# Designing a nanobody against a Hyphomicrobiales cupin

The target is a cupin from Hyphomicrobiales, or possibly one domain of it: MQVAATNGATDLCIFEQWVDPATGAPTHSHTVEEVLTVVAGEAEMWIENNRAVLTAGQSIIIPAHRKHGFRNLGTALLHVHAVLASPIFEASFDGAAEPVRRWVS

The starting nanobody, numbered sequentially along its chain: EVQLVESGGGLVQPGGSLRLSCAASGFTFKYSGMSWVRQAPGKGLEWVSYIDNFFGYINYADSVKGRFTISRDNSKNTLYLQMNSLRAEDTASYYCARGEYFTGRYDVWGQGTLVTVSS

Folding the sequences together gives this model.
């Protein structure tokens, strides 16, 4: 399920990720605030130099422009829910010259 | 059973091209970040390239940037590595692996496919 500009959103982007073991998101940033919630499984999430372990039902607020990432800590499927304060997904990954964009209308 | 099976390796002259394939089975391929990792004869493992499961993020080792292209086809559960402008130093066994270069955690490996770049 997703909510984004492609299906009528003007202010928010909402999506889910299913993440296998040994998989995660490399360090990146957004120009807007993000909330990440673990729906199922166990994740290590970081913002700059700070790290936390999140399990089902727990959320983390990632302020705009802050570098962050996560990885699946477990051996089961990780299920993550994300909200961005923008109608599209845009991310700037470390080492990449251009941002990645999704769901642009 | 979780499996990764590489194919497409062989002998090629310098400047030539090869395309490697990695067939995945026993897991939901589209949920996995995938890497190519190589091992030159008598050397340690060297990460080559990574493609994520979601964002459309792709990264390469500096030694292959501009020459190699990683891609995936989630409908076929297959990872690819297009290798162009091959050099002798690209000679190695090439492995596909489930996992992330940024943590060095790889929990499923293929058997490898040998690429030999020689006159």
């Amino acid at each position: 399920m997703q909510v984004a500009a492609t299906n009528g959103a003007t202010d928010l982007c909402i999506f889910e990720q299913w993440v296998d073991p040994a998989t995660g998101a490399p360090t990146h940033s957004h120009t807007v605030e993000e909330v990440l919630t673990v729906v199922a499984g166990e994740a290590e999430m970081w913002i700059e130099n700070n790290r936390a372990v999140l399990t089902a039902g727990q959320s983390i607020i990632i302020p705009a422009h802050r570098k962050h990432g996560f990885r699946n800590l477990g051996t089961a499927l990780l299920h993550v829910h994300a909200v961005l304060a923008s109608p599209i997904f845009e991310a700037s990954f470390d080492g990449a010259a251009e941002p990645v964009r999704r769901w642009v209308s | 059973e979780v499996q990764l099976v590489e194919s497409g390796g062989g002998l090629v002259q310098p400047g030539g091209s090869l395309r490697l394939s990695c067939a995945a089975s026993g897991f939901t391929f589209k949920y996995s970040g995938m890497s190519w990792v190589r091992q030159a004869p008598g050397k340690g493992l060297e990460w080559v390239s990574y493609i994520d499961n979601f964002f459309g993020y792709i990264n390469y080792a500096d030694s292959v940037k501009g020459r190699f292209t990683i891609s995936r086809d989630n409908s076929k559960n297959t990872l690819y590595l297009q290798m162009n402008s091959l050099r002798a130093e690209d000679t190695a066994s090439y492995y596909c692996a489930r996992g992330e270069y940024f943590t060095g955690r790889y929990d499923v490996w293929g058997q490898g496919t040998l690429v030999t770049v020689s006159s």

Every structure and binding outcome here is a prediction from modeled complexes, and none is measured.

## 1. Y57E

Would the Y57E candidate outcompete the starting design for the target? No, it is predicted to lose by a wide margin.

The binder's Y57, in CDR2, rests against target P26 and F93 and hydrogen-bonds to the backbone of D94. With glutamate, no reliable pose emerges. A negative charge probably suits neither the nonpolar rings nor the nearby aspartate. The starting design remains the running best.

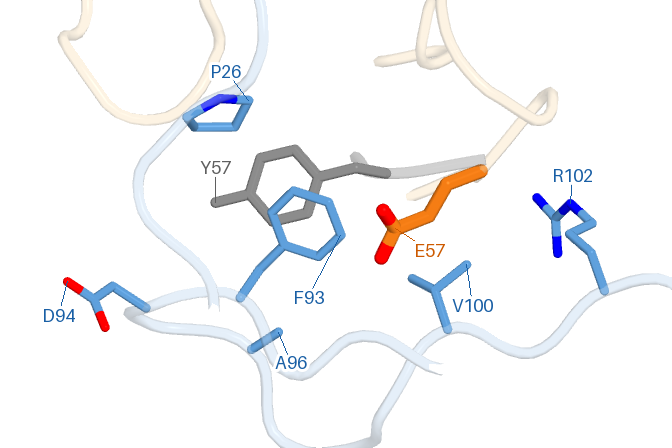
Y57E is shown near target P26, F93 and D94, with the old side chain gray, the new one orange and target residues blue. Here and below, any dashes link polar atoms that lie close in one sampled model; the text follows the consensus of the predictions, so the two can differ.

## 2. Y57I + F102L

Any binding penalty from Y57I + F102L? Yes, a large one is predicted.

The pair removes two aromatic rings: Y57, and the CDR3 residue F102, which lies against target A25, P26 and W46. The model cannot place this candidate with confidence. Both replacements are hydrophobic, so size or shape may matter, but their effects cannot be separated. Neither is kept.

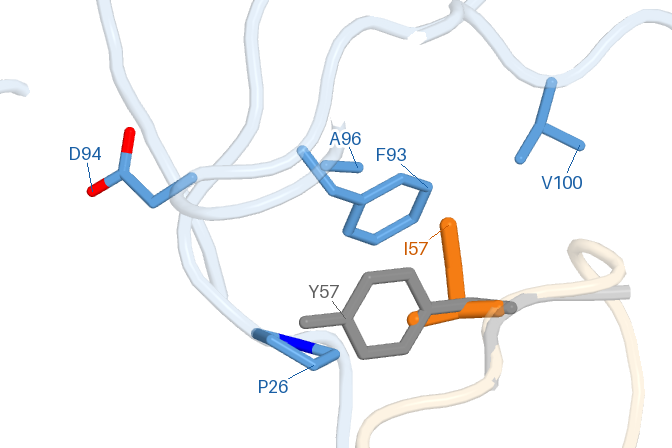
Y57I is laid onto the earlier design's pose near target P26, F93 and D94.

## 3. F27M + I58T

How would binding shift if the binder took on F27M + I58T? It is predicted to strengthen.

Position 27, in CDR1, only grazes target D20 before and after, and position 58, in CDR2, makes no lasting target contact. Binder N53 even loses its hydrogen bond to the backbone of target W18, so the contacts do not explain the gain. This candidate becomes the running best.

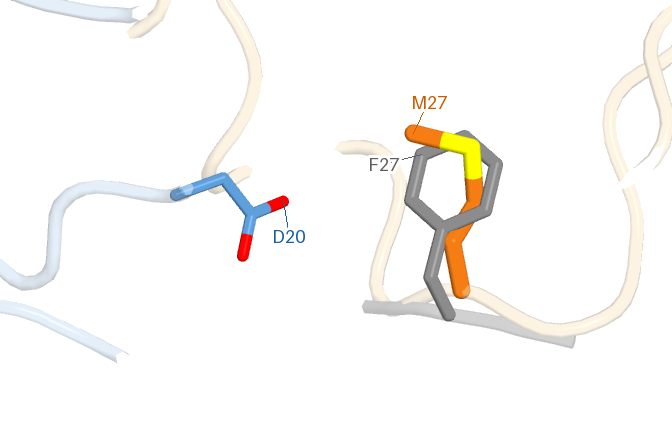
F27M is shown beside target D20.

## 4. Y57F + T103G

How would you describe the impact of Y57F + T103G on binding? Strongly negative, the model predicts.

F57 still meets target P26 and F93 and adds A96, but the hydrogen bond to D94 disappears. In CDR3, glycine gives up T103's contact with target R71. Binder G33 and N53 also lose their contacts with target T23, and F102 leaves W46. Glycine may loosen CDR3, though either substitution could be responsible. Both are dropped.

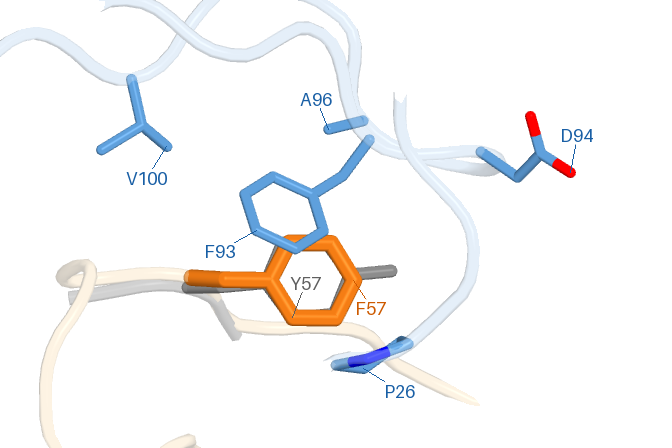
Y57F is shown near target P26, F93, D94 and A96.

## 5. R98Q + G99W

Would R98Q + G99W outcompete the running best? No, it is expected to fall far behind.

In CDR3, R98 forms a salt bridge with target D20, while G99 just brushes A22. No dependable pose is found for the pair. Glutamine cannot supply the positive charge, and tryptophan may crowd the target loop, so there are two plausible causes. The running best stands.

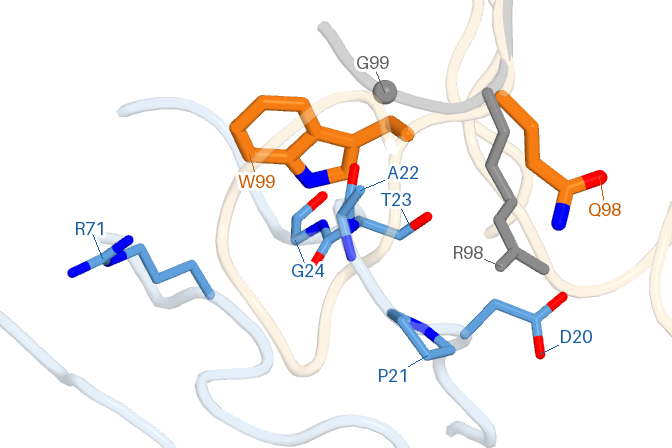
R98Q and G99W are laid onto the earlier design's pose beside target D20 through G24 and R71.

## 6. Y31D + F102S

Any binding penalty from Y31D + F102S? Yes, the predicted penalty is heavy.

Y31, in CDR1, lies against target W18, D20 and L77 and shares a backbone hydrogen bond with D20. Binder F102 covers target G24, A25, P26 and W46. Small polar replacements leave the pose uncertain. They probably sacrifice nonpolar contact at both sites, and D31 may also repel D20. Neither carries forward.

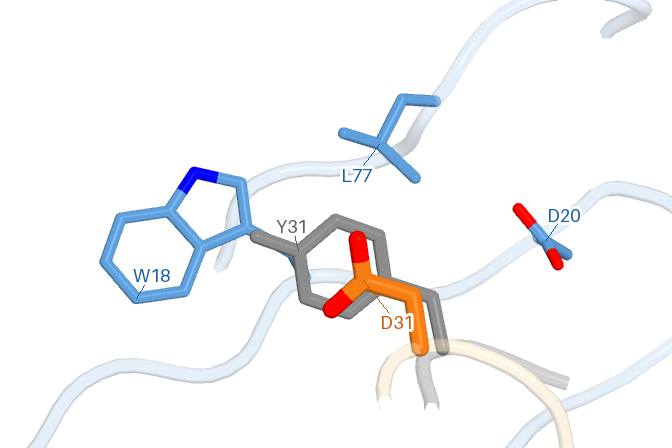
Y31D is shown near target W18, D20 and L77.

## 7. E100A

How would binding shift if the binder took on E100A? It is predicted to strengthen greatly.

In the running best, this CDR3 glutamate only skims target A22, as does the alanine. Binder N53 regains its hydrogen bond to the W18 backbone, while Y31's packing with D20 and the contacts of G33 and N53 with T23 disappear. Contacts alone do not explain so large a gain. Removing an unpaired charge, or some bulk, may let the loops settle better. E100A joins the running best.

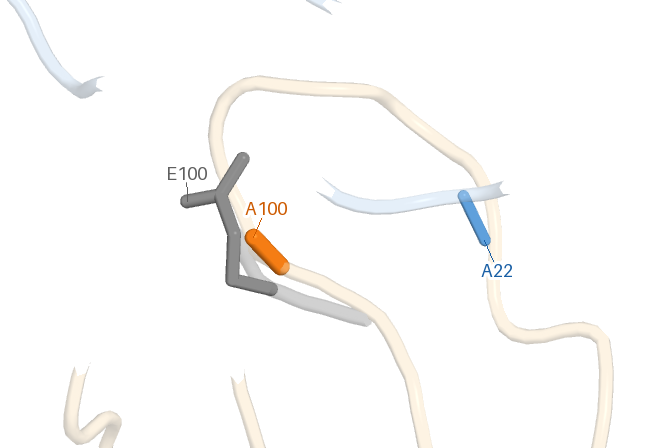
E100A is shown beside target A22.

## 8. F55W

How would you describe the impact of F55W on binding? Negligible, according to the prediction.

F55, in CDR2, touches target A25, F89 and F93. Tryptophan keeps both phenylalanines, trades A25 for F15, Q17 and R102, and adds a backbone hydrogen bond to R102. However, binder F54 stops packing against that arginine, so the larger ring may partly be taking over from its neighbor. F55 stays.

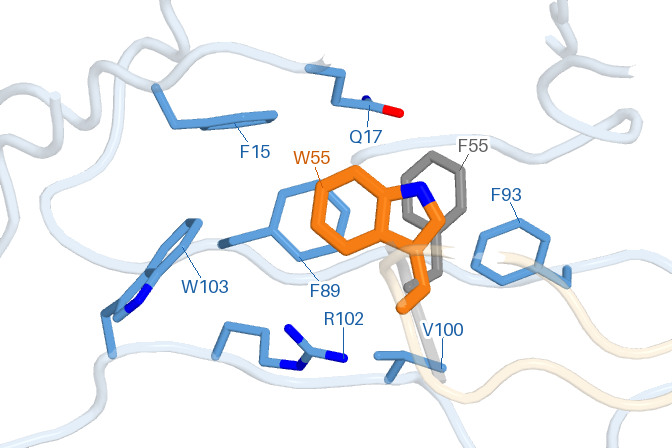
F55W is shown among target F15, Q17, F89, F93 and R102.

## 9. F54S + Y101I

Would F54S + Y101I outcompete the running best? No, it is predicted to lose.

F54, in CDR2, nestles among target F15, Q17, R102 and W103. Serine keeps the backbone hydrogen bond to R102 and makes a hydrogen bond to Q17, but loses the ring's packing. In CDR3, isoleucine gives up Y101's faint contact with target P26. New hydrogen bonds elsewhere, to target T23 and G74, do not rescue the pair. The missing F54 ring is the likelier cause, though it is not isolated here. Both substitutions are discarded.

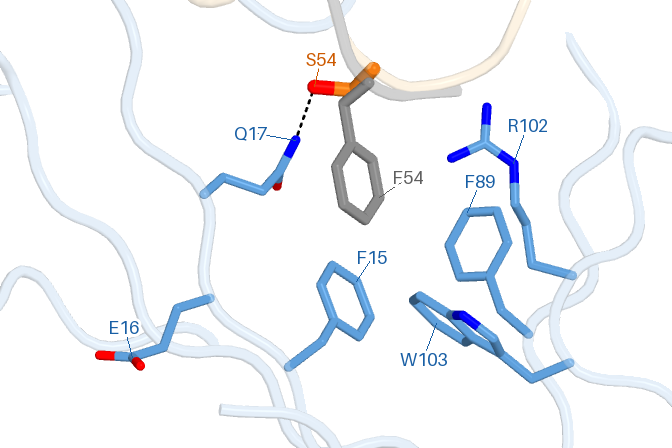
F54S is shown near target F15, Q17, R102 and W103.

## 10. A100W

Any binding penalty from A100W? Yes, the model predicts one.

Despite its size, tryptophan only brushes target A22, just as alanine does. The contacts with D20 and T23 lost on introducing alanine return, but binder N53 loses its bond to W18 and T103 leaves target R71. Alanine now outranks both a charged and a bulky neutral residue, suggesting that small size matters here. A100 stays.

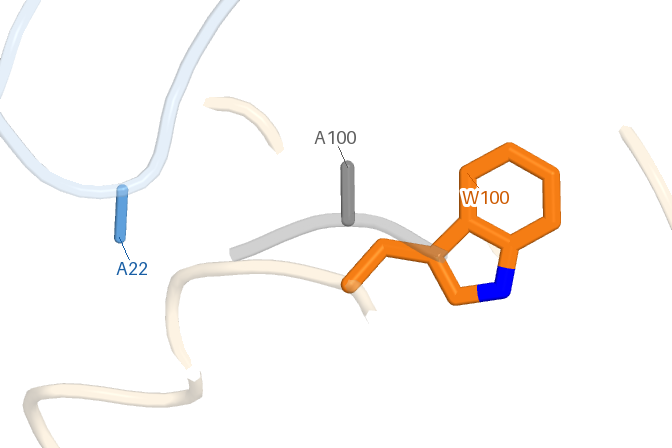
A100W is shown beside target A22.

## 11. Y57V

How would binding shift if the binder took on Y57V? It is expected to stay about the same.

Valine keeps target F93 but releases P26. Binder Y50 picks up P26 and hydrogen-bonds to the G24 backbone, which may compensate. Binder F54 loses its contacts with target R102, and F55 trades A25 for F15. In this background, position 57 appears able to do without a ring, but with no predicted gain, Y57 stays.

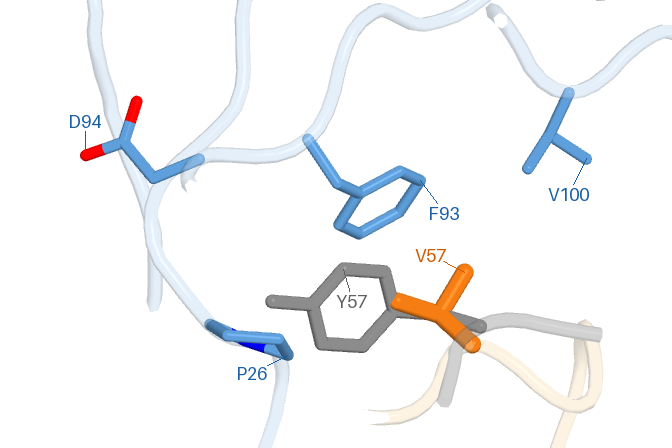
Y57V is shown near target P26 and F93.

## 12. K30E + F55T

How would you describe the impact of K30E + F55T on binding? Positive, by the model's prediction.

Position 30, in CDR1, has no persistent target contact with either charge. T55 keeps target F89 and F93 and exchanges A25 for V100. Binder Y50 gains target P26 and F102 gains W46, while N53 loses its bond to W18. The compact threonine may let neighboring rings seat better, but K30E could also contribute. Both enter the running best.

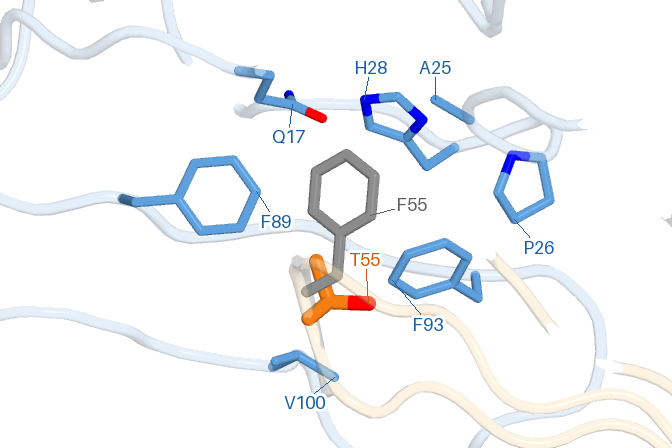
F55T is shown near target A25, F89, F93 and V100.

## 13. G33N + R105Q

Would G33N + R105Q outcompete the running best? No, its predicted binding is weaker.

In CDR1, asparagine turns G33's light touch on target T23 into fuller contact and hydrogen-bonds to the G24 backbone. In CDR3, Q105 meets target A22 as arginine does. Binder F102, however, loses target W46. That loss or the missing positive charge may outweigh the new bond. Neither substitution is adopted.

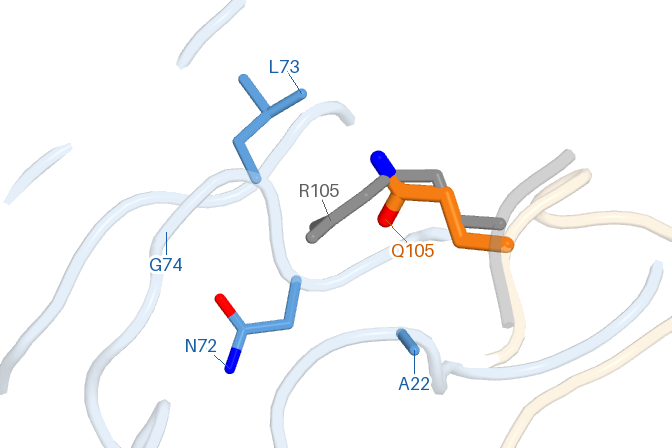
R105Q is shown near target A22, N72, L73 and G74.

## 14. F54K

Any binding penalty from F54K? Yes, a severe one is predicted.

Binder F54 now contacts target F15, Q17, F89, R102 and W103. Lysine yields no trustworthy pose. It probably fits this largely aromatic site poorly, and it would bring a positive charge near R102. This single substitution supports the earlier suspicion that the ring matters, and F54 is retained.

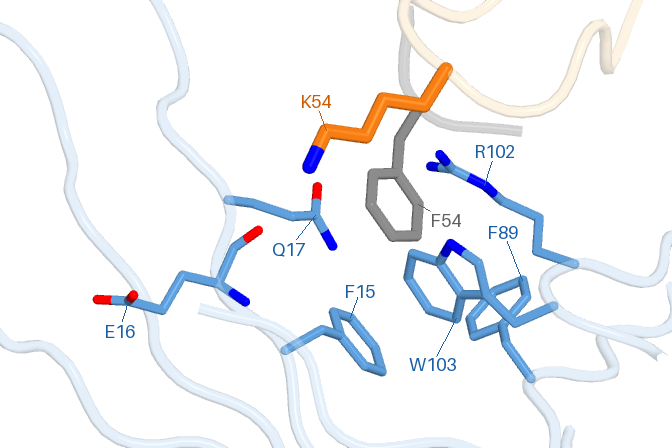
F54K is laid onto the earlier design's pose among target F15, Q17, F89, R102 and W103.

## 15. R98Y + F102L

How would binding shift if the binder took on R98Y + F102L? It is predicted to weaken sharply.

Tyrosine abandons R98's salt bridge with target D20 and only grazes P21. L102 keeps target G24 and P26 and adds T23, but loses A25 and W46. Binder T103 also lets go of target A22. Losing the charge pair and the ring could each hurt, and the running best is unchanged.

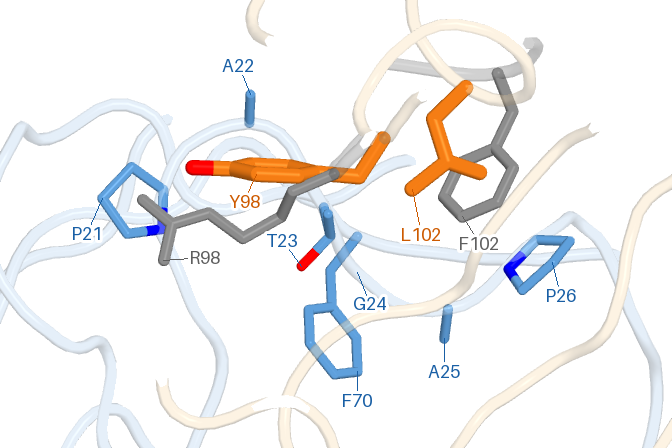
R98Y and F102L are shown beside target P21 through P26 and F70.

## 16. S32P + T103G

How would you describe the impact of S32P + T103G on binding? Very negative, as modeled.

S32, in CDR1, hydrogen-bonds to target D20. Binder T103 now touches target A22, T23 and R71, with hydrogen bonds to A22 and R71. The candidate has no convincing pose. Both hydroxyls are gone, and proline and glycine may each disturb a loop's shape. Neither is kept.

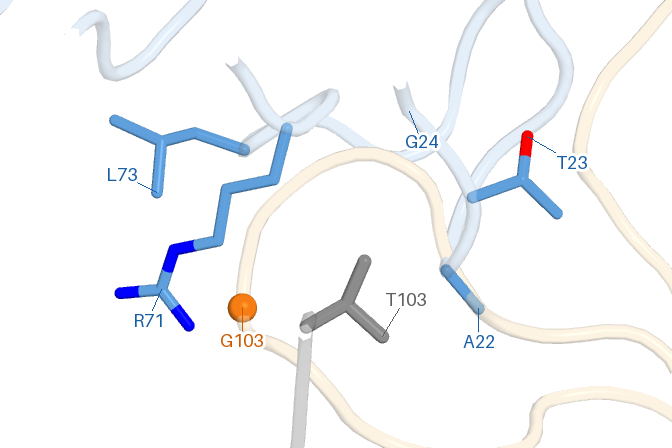
T103G is laid onto the earlier design's pose near target A22, T23 and R71.

## What this target wants from a binder

The best design carries F27M, K30E, F55T, I58T and E100A. It has a confidently modeled interface and is predicted to bind far better than the starting design.

Its sequence is: EVQLVESGGGLVQPGGSLRLSCAASGMTFEYSGMSWVRQAPGKGLEWVSYIDNFTGYTNYADSVKGRFTISRDNSKNTLYLQMNSLRAEDTASYYCARGAYFTGRYDVWGQGTLVTVSS

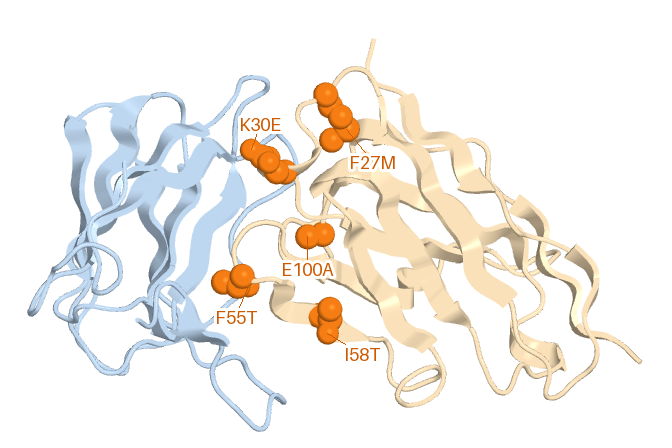
The whole final complex is shown with the target pale blue, the binder pale orange and side chains that differ from the start as orange spheres.

The predictions favor an aromatic ring at binder position 54, among target F15, Q17, F89, R102 and W103. They also favor keeping binder Y31 against target W18 and L77, and binder F102 against target P26 and W46. Along the target's loop, binder R98 and the hydroxyl-bearing S32 pair with D20, while T103 holds A22 and the strand residue R71. Support for Y31, S32, R98, F102 and T103 is less direct, since each is changed only in pairs.

Binder position 100 does best small and uncharged. Position 55, facing target F89 and F93, accepts large rings or threonine, and the best design has threonine. Position 57 accepts tyrosine or valine against target F93.

The predictions argue against lysine at binder position 54, glutamate at 57, and glutamate or tryptophan at 100. They also give little reason to add bulk or hydrogen bonds at the expense of contacts that neighboring residues already make.